Interviewer: The target is the COX assembly mitochondrial protein from Coccoidea, or possibly one domain of it.

Its sequence is: MSENSNEKPKKSRYGPHGVGNPDDLSLRKMELNILIPQYRREIVKNEKCPKEIDEYQNCVLEHGLFKASISCRSEKVALHNCLEFWNDDEELFLRAKKRYLEERSEYRRTGVSKDNREIVEQYLEDKKKEQEQNNQLS

The starting design, a 91-residue minibinder, is: SEEEIKELLKKIESFVKDGSYLEKPEEFVKLVEEFFEKMKENEDMLEEAELAYNALSKVKKDGKLSFENRQKIGDNMYHFIYASADNLDDD

Predicted structure:
């Protein structure tokens, strides 16, 4: 009779690649306290403070890195203040959490992270270019 | 132990800082593998995890590393980050 209980499917906590259930929404301390806030910071840079980032970067390009600490001080302060204003935003935190969980879910479903997919894509593109060069050589 | 993890992190950070991960990439990858294996038992060491994540995120994008070594680094990093670290479901 023990065979019948062994036939019960395990919960999907191991997922199709043995690295976790793609549908699980629980979060570890590292994910909650470090990774999701880093995702939020990227949203802030791209959506809330892009003007401040552009102005600081352009100032640095104009004056050079050495002089930027003096000549771009107001732009750096404006960027810092913008980033700090959004640092604890709850709506952006929830958006960052969603994006993080989507990327984690995709990793658990496929066994491949977004970054590793990009590495594979670049490798295959480079190999395709090598093949095209070899075919064009007499 | 926590002290072993901190020692491994220092070695990883040193390889990244002076670029020796390009000169001895297989040795670097073994350090990364050992670091994350020990971190599985010590997930509460959040500062060390963040420092490793930041260092390796830069290295992973370095096209001077071979495809295989970049894949190994990423696999270890994202397995630790995204995979379920505690897979016991007897509860």
């Amino acid at each position: 009779m023990s065979e019948n209980s062994n036939e019960k499917p395990k919960k999907s906590r191991y997922g199709p690649h043995g690295v976790g259930n793609p549908d699980d929404l629980s979060l570890r301390k590292m994910e909650l306290n470090i990774l999701i806030p880093q995702y939020r910071r990227e949203i802030v840079k791209n959506e809330k403070c892009p003007k401040e980032i552009d102005e600081y970067q352009n100032c640095v390009l104009e004056h050079g890195l050495f002089k930027a600490s003096i000549s771009c001080r107001s732009e750096k302060v404006a960027l810092h203040n913008c980033l700090e204003f959004w640092n604890d935003d709850e709506e952006l935190f929830l958006r960052a959490k969603k994006r993080y969980l989507e990327e984690r879910s995709e990793y658990r479903r496929t066994g491949v992270s977004k970054d590793n997919r990009e590495i594979v894509e670049q490798y295959l593109e480079d190999k395709k270019k090598e093949q095209e060069q070899n075919n064009q050589l007499s | 132990s926590e002290e072993e993890i901190k020692e491994l992190l220092k070695k990883i950070e040193s390889f990244v800082k002076d670029g020796s991960y390009l000169e001895k990439p297989e040795e670097f990858v073994k350090l990364v593998e050992e670091f994350f294996e020990k971190m599985k038992e010590n997930e509460d060491m959040l500062e060390e995890a963040e420092l490793a994540y930041n260092a390796l995120s830069k290295v992973k994008k370095d096209g001077k590393l071979s495809f295989e070594n970049r894949q190994k680094i990423g696999d270890n990093m994202y397995h630790f980050i995204y995979a379920s670290a505690d897979n016991l479901d007897d509860d």

What is the site like?

Designer: The target offers hydrophobic patches around Met30, Ile34 and Leu35, around Tyr100 and Tyr107, and around Ile119. Its loops add Val19 and Arg28. All structures and outcomes here are computed rather than measured, with each effect coming from a comparison of predicted interfaces.

Interviewer: What does F80Y/A83L/N87Q do?

Designer: It is a predicted gain and becomes the working design. Gln87 keeps the contact with target Tyr14 and adds Val19, plus hydrogen bonds to the Gly18 and Gly20 backbone. Binder Leu83 adds a backbone hydrogen bond to target Arg28, while Tyr80 behaves like the old phenylalanine. Glutamine's longer reach may help, but no change is isolated.

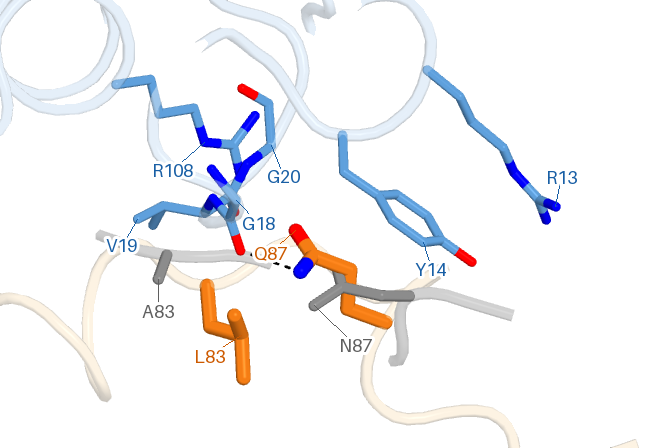
N87Q and A83L, old side chains gray and new ones orange, beside target Tyr14, Gly18, Val19 and Gly20 in blue. Throughout, dashed lines are the polar contacts of just the one model drawn; the description keeps to bonds found in a majority of the models.

Interviewer: How about E50M/D86V?

Designer: That is a large predicted loss, with no reliable placement of the binder. Glu50 normally lies against target Ile34, and Asp86 only grazes target Arg13 and Tyr14. Such modest contacts don't explain the result.

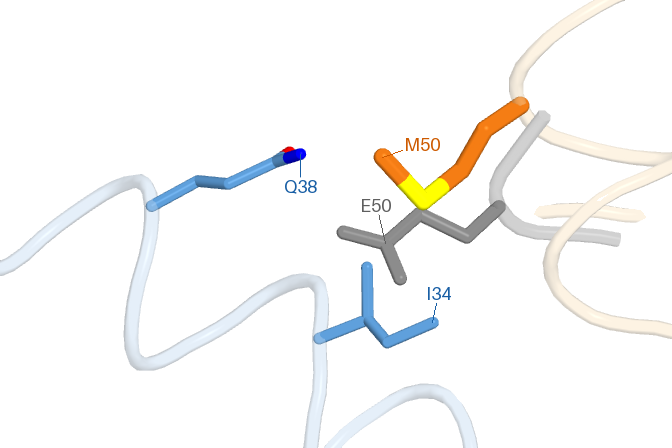
E50M beside target Ile34 and Gln38.

Interviewer: And Y82W/S84F?

Designer: This mutant is far less likely to bind, by the model, and has no dependable pose. In the working design, Tyr82 nestles against target Tyr100, Arg104 and Tyr107, and Ser84 pairs backbones with target Val19. Larger rings may not fit there.

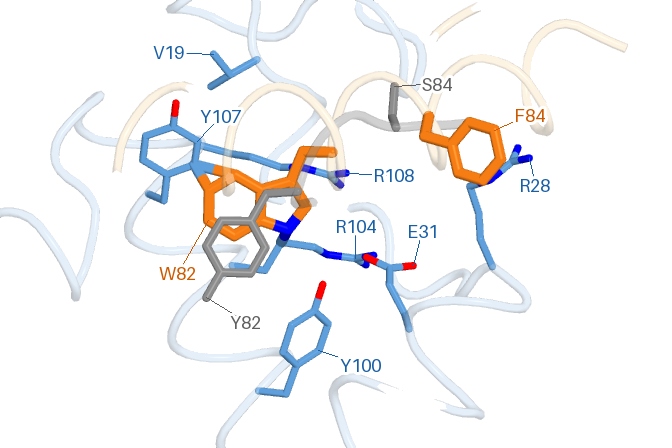
Y82W and S84F with target Val19, Tyr100, Arg104 and Tyr107.

Interviewer: What happens with F67D/I81L/L88V?

Designer: It ranks worse. Phe67 covers target Ile119, Val120 and Tyr123, whereas aspartate reaches only Ile119, and a small charged group probably suits that greasy patch poorly. Leu81 and Val88 retain their predecessors' contacts, though binder Tyr80 loses target Met30 as Leu81 picks it up.

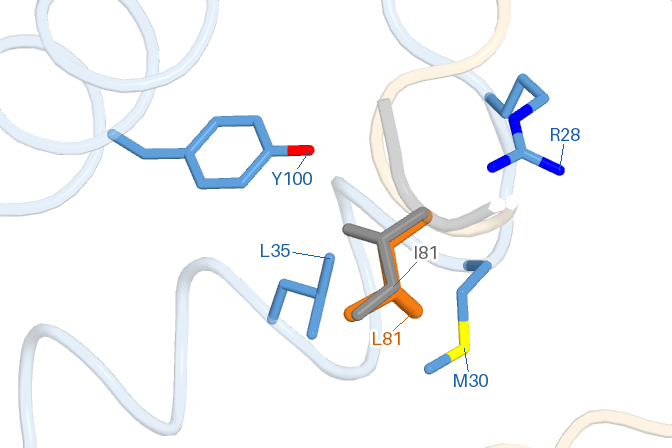
I81L among target Arg28, Met30, Leu35 and Tyr100.

Interviewer: What about K60V/Y82W/L83E?

Designer: It is expected to be a much weaker binder, and its position is uncertain. It gives up Lys60's salt bridge to target Asp115, enlarges binder Tyr82, and puts a charge where Leu83 meets target Val19. Any of these could contribute.

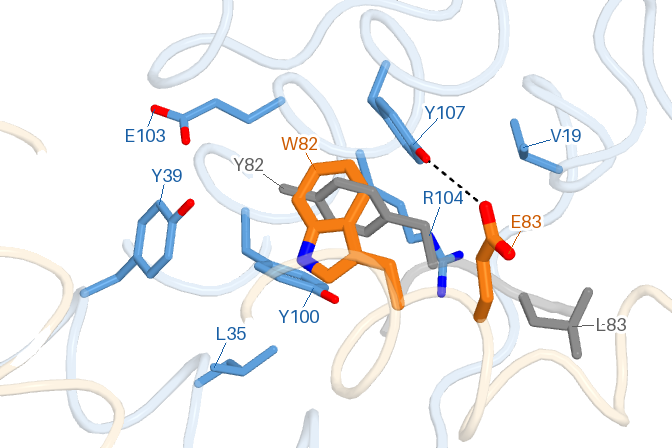
Y82W and L83E near target Val19, Tyr39, Tyr100 and Tyr107.

Interviewer: How does F67W/D75A/D86G fare?

Designer: It ranks far worse, and no convincing complex emerges. Alanine cannot reproduce Asp75's hydrogen bond to target Asn116, tryptophan may crowd the target's Ile119 patch, and glycine may loosen the binder's fifth helix.

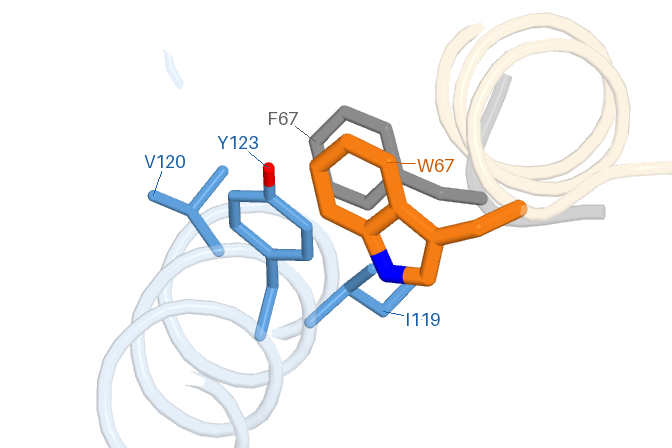
F67W beside target Ile119, Val120 and Tyr123.

Interviewer: And the pair Y53H/K60R?

Designer: It is predicted to be very harmful, leaving the pose unresolved. Histidine offers less hydrophobic surface where Tyr53 rests on target Leu35 and Gln38. Arginine preserves the charge facing target Asp115 but alters the shape. Their effects can't be separated.

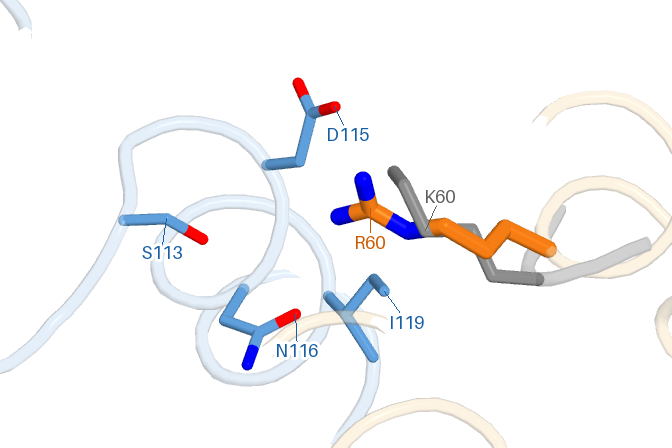
K60R, overlaid on the working design's pose, near target Asp115 and Asn116.

Interviewer: What comes of L46Y/N54H/L88I?

Designer: A large predicted loss. Leu46 touches target Lys29 and Met30, whereas tyrosine touches Met30 and Ile34. The binder also loses Asp44's salt bridge to target Lys29 and Tyr53's contact with target Leu35. His54 and Ile88 keep the old contacts, so the bulkier Tyr46 is a plausible cause.

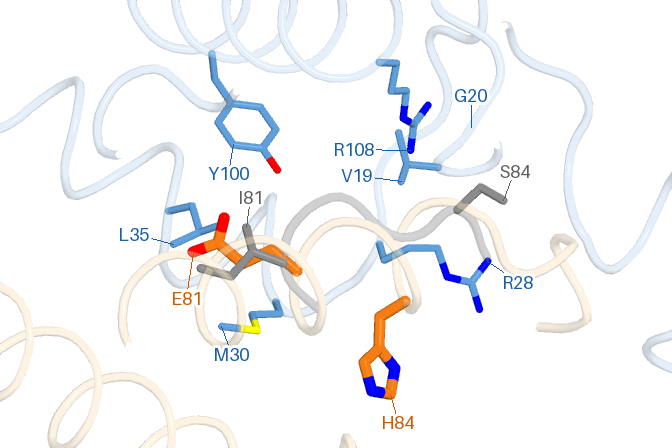
I81E and S84H with target Val19, Arg28, Leu35 and Tyr100.

Interviewer: Before leaving that comparison, how does the mutant preceding it, I81E/S84H, fare against the same working design?

Designer: It is far less likely to bind, by the model, which cannot place it reliably. Glutamate brings a charge to where Ile81 meets target Leu35, probably a costly burial. Histidine may disturb Ser84's backbone pairing with target Val19. L46Y/N54H/L88I, by contrast, retains a pose despite its large predicted loss.

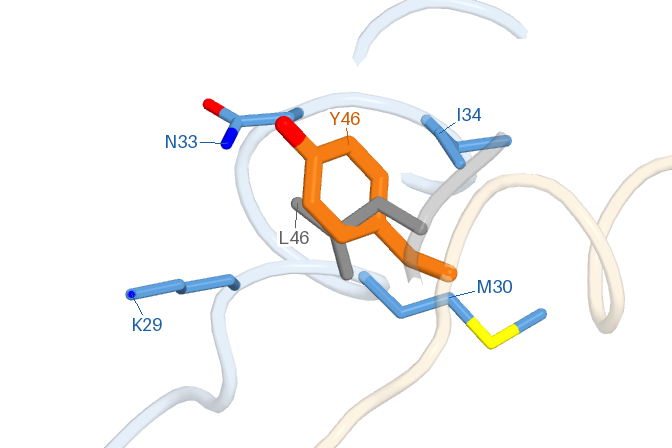
L46Y beside target Lys29, Met30, Asn33 and Ile34.

Interviewer: What does D75V/Y82F/D86I do?

Designer: It ranks far worse, without a trustworthy pose. Two binder aspartates turn hydrophobic, removing the hydrogen bond to target Asn116, and Tyr82 loses its hydroxyl. Valine and isoleucine branch near the backbone, which may also fit these helical positions poorly.

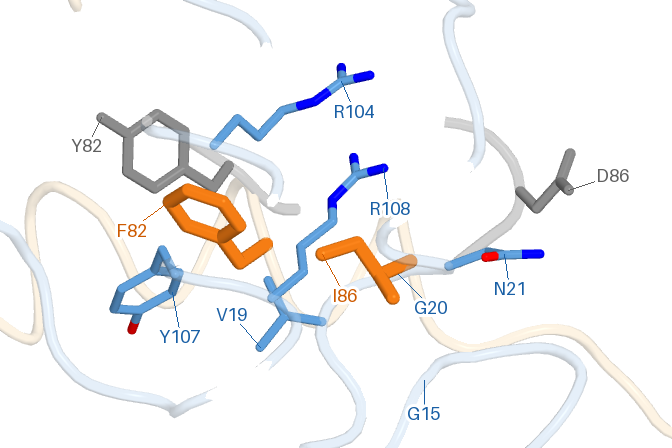
Y82F and D86I, overlaid on the working design's pose, near target Val19, Arg104 and Tyr107.

Interviewer: And G74Q/D75N/Y82E?

Designer: The predicted loss is large, and the binder finds no settled position. Gly74 only brushes target Asn116, and asparagine could in principle replace Asp75's hydrogen bond. Removing the ring that lies against target Tyr100 and Tyr107 seems the likelier problem.

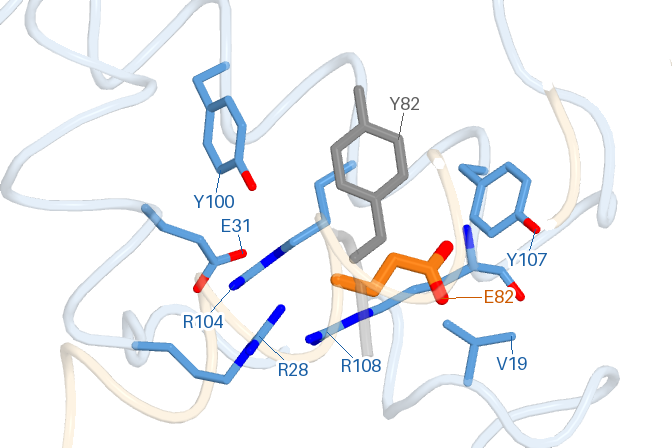
Y82E, overlaid on the working design's pose, among target Tyr100, Arg104, Tyr107 and Arg108.

Interviewer: How about E41K/A49F/L83S?

Designer: This is expected to be a stronger binder, and all three changes enter the working design. Ala49, in the third helix, reaches only target Met30, but phenylalanine spans Met30, Ile34 and Leu35, plausibly filling hydrophobic space. Ser83 gives up packing against target Val19 but keeps the backbone bond to Arg28. Lys41 has no steady target contact, and binder Tyr82 regains a hydrogen bond to target Tyr39 seen in the starting design.

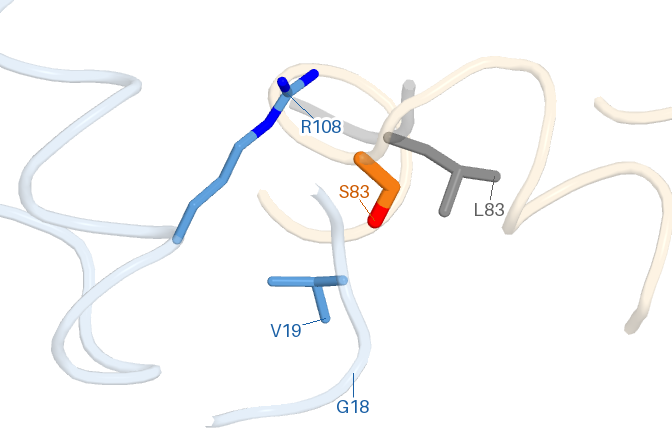
L83S beside target Gly18, Val19 and Arg108.

Interviewer: What happens with G74I/I81W/S83F?

Designer: It is predicted to be very harmful. Ile74 gains contacts with target Asp115, Asn116 and Ile119, and Phe83 adds a backbone bond to target Arg108. However, Trp81 loses isoleucine's contacts with target Met30 and Tyr100, and binder Asn54 loses its hydrogen bond to target Gln38. Added contacts apparently don't offset a poorer fit.

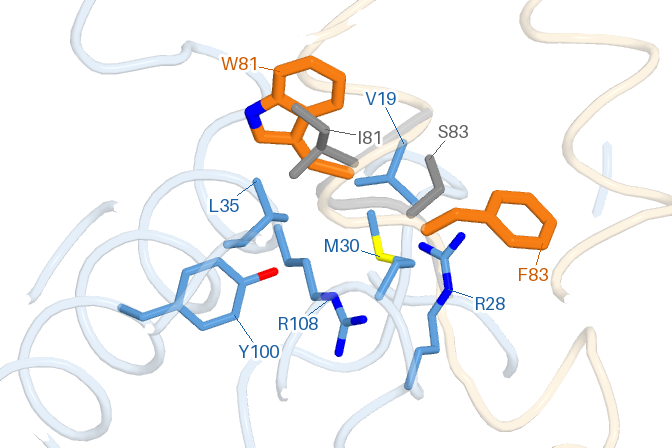
I81W and S83F with target Arg28, Met30, Leu35, Tyr100 and Arg108.

Interviewer: And E43W/G74I/Q87R?

Designer: It ranks far worse, and the binder shifts. Trp43 trades a salt bridge with target Arg28 for contact with Gln38, and binder Asp44 loses its bridge too. Arg87 bonds to the target's Gly18 backbone but leaves Tyr14 and Val19, while Ile74 finds no steady partner. The salt bridges may help orient the binder.

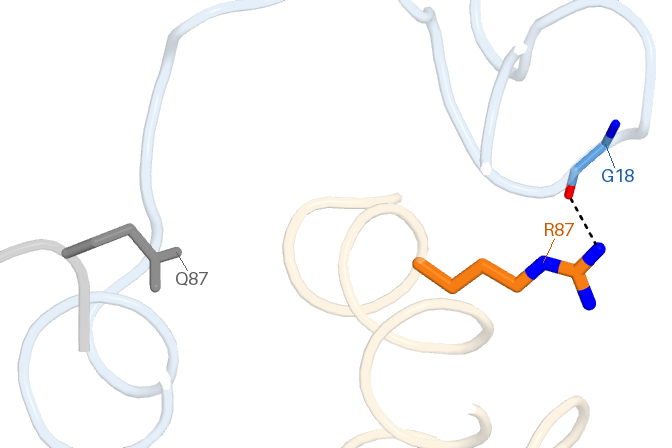
Q87R near target Gly18, with the old binder overlaid on the new pose.

Interviewer: What about L46F/K60V/F67N?

Designer: It is expected to be a weaker binder. Phe46 keeps leucine's partners, but Val60 cannot form the salt bridge to target Asp115, and Asn67 loses target Val120 and Tyr123. Binder Asp44's salt bridge also goes. Lost charge pairing and hydrophobic cover probably both matter.

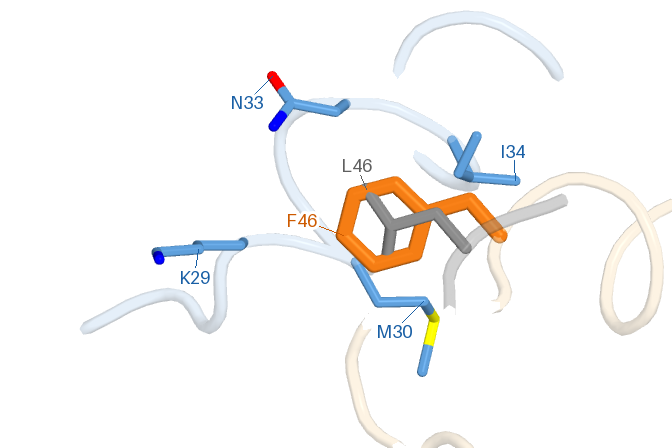
L46F beside target Lys29, Met30 and Ile34.

Interviewer: How does E50K/R70M/L88I fare?

Designer: By the model it is far less likely to bind, with no clear docking position. Glu50 and Arg70 normally lean on target Ile34 and Ile119 respectively, and Leu88 hardly reaches target Arg28. Altered charge could matter, but the contacts don't settle it.

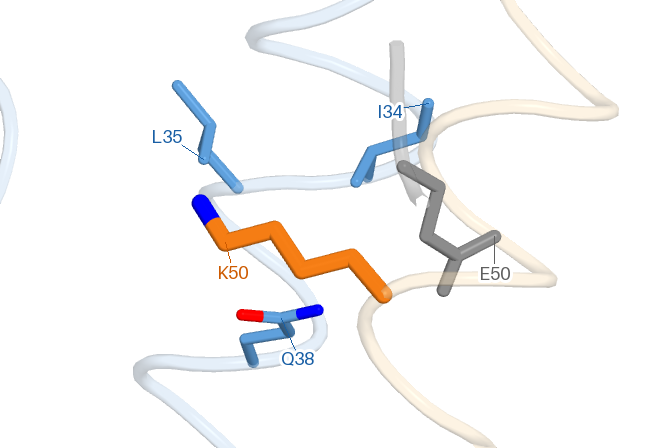
E50K, overlaid on the working design's pose, near target Ile34, Leu35 and Gln38.

Interviewer: And L46V/F67Y/Y82E?

Designer: It brings a large predicted loss and a shifted pose. Glu82 forms salt bridges with target Arg28 and Arg108, but abandons Tyr39, Tyr100 and Arg104 and approaches the like-charged Glu31. Val46 retains only target Ile34, and binder Glu43 and Asp44 lose their bridges. Tyr67 adds a hydrogen bond to target Asp126, yet the new polar contacts seem a poor exchange.

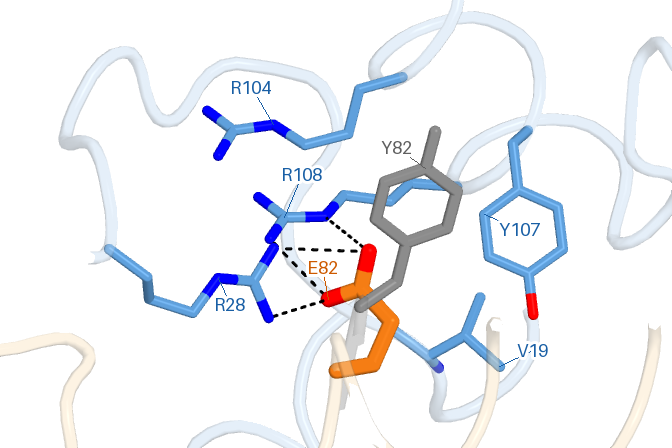
Y82E near target Arg28, Tyr107 and Arg108, with the old binder overlaid on the new pose.

Interviewer: What does G74Q/Y78D do?

Designer: It is predicted to be helpful, and the working design takes both changes, which sit in the fourth helix. Gln74 reaches target Asp115, Asn116 and Ile119, where glycine offers almost nothing. Tyr78 touches target Ser113 and hydrogen-bonds to Asp115, whereas aspartate bonds to Ser113 and touches Tyr107. The longer and shorter side chains may complement each other, but neither is tested alone.

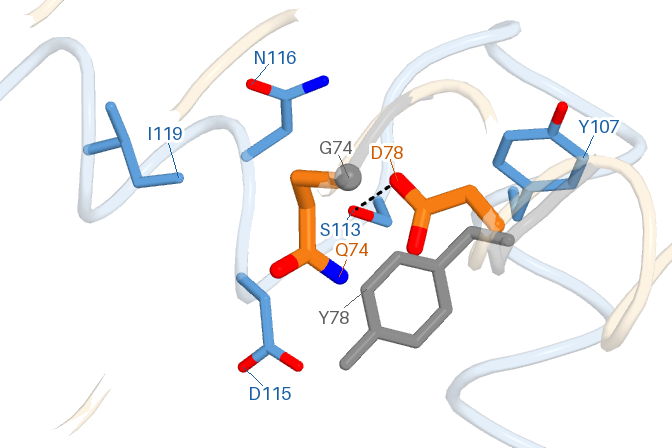
Y78D and G74Q with target Tyr107, Ser113, Asp115, Asn116 and Ile119.

Interviewer: Which design ranks best overall?

Designer: That one, which ranks far better than the start. It carries E41K/A49F/G74Q/Y78D/F80Y/A83S/N87Q, and its interface is predicted with confidence.

Its sequence is: SEEEIKELLKKIESFVKDGSYLEKPEEFVKLVEEFFEKMKKNEDMLEEFELAYNALSKVKKDGKLSFENRQKIQDNMDHYIYSSADQLDDD

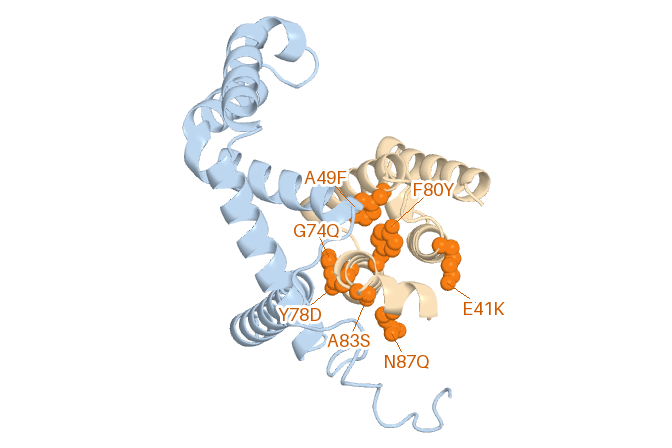
The whole final complex, target pale blue and binder pale orange, with side chains that differ from the start as orange spheres.

Interviewer: What does this target want from a binder?

Designer: The predictions favor well-fitted hydrophobic side chains: Leu46, Phe49, Tyr53 and Ile81 over the target's Met30, Ile34 and Leu35 patch, Tyr82 against target Tyr100 and Tyr107, and Phe67 over target Ile119, Val120 and Tyr123.

Around these, they favor acids at binder positions 43 and 44 facing target Arg28 and Lys29, and Lys60 facing target Asp115. The binder's polar Gln74, Asp75 and Asp78 suit the target's Ser113 to Asn116 stretch, while a small Ser84 and a hydrogen-bonding Gln87 suit its Val19 loop.

They disfavor charge or extra bulk at binder positions 81 and 82, small polar residues at 67, and rings at 84. Every mutant replacing the binder's Glu50, Asp75, Tyr82 or Asp86 ranks far worse, though the changes always come in groups, so each single-position preference is an inference.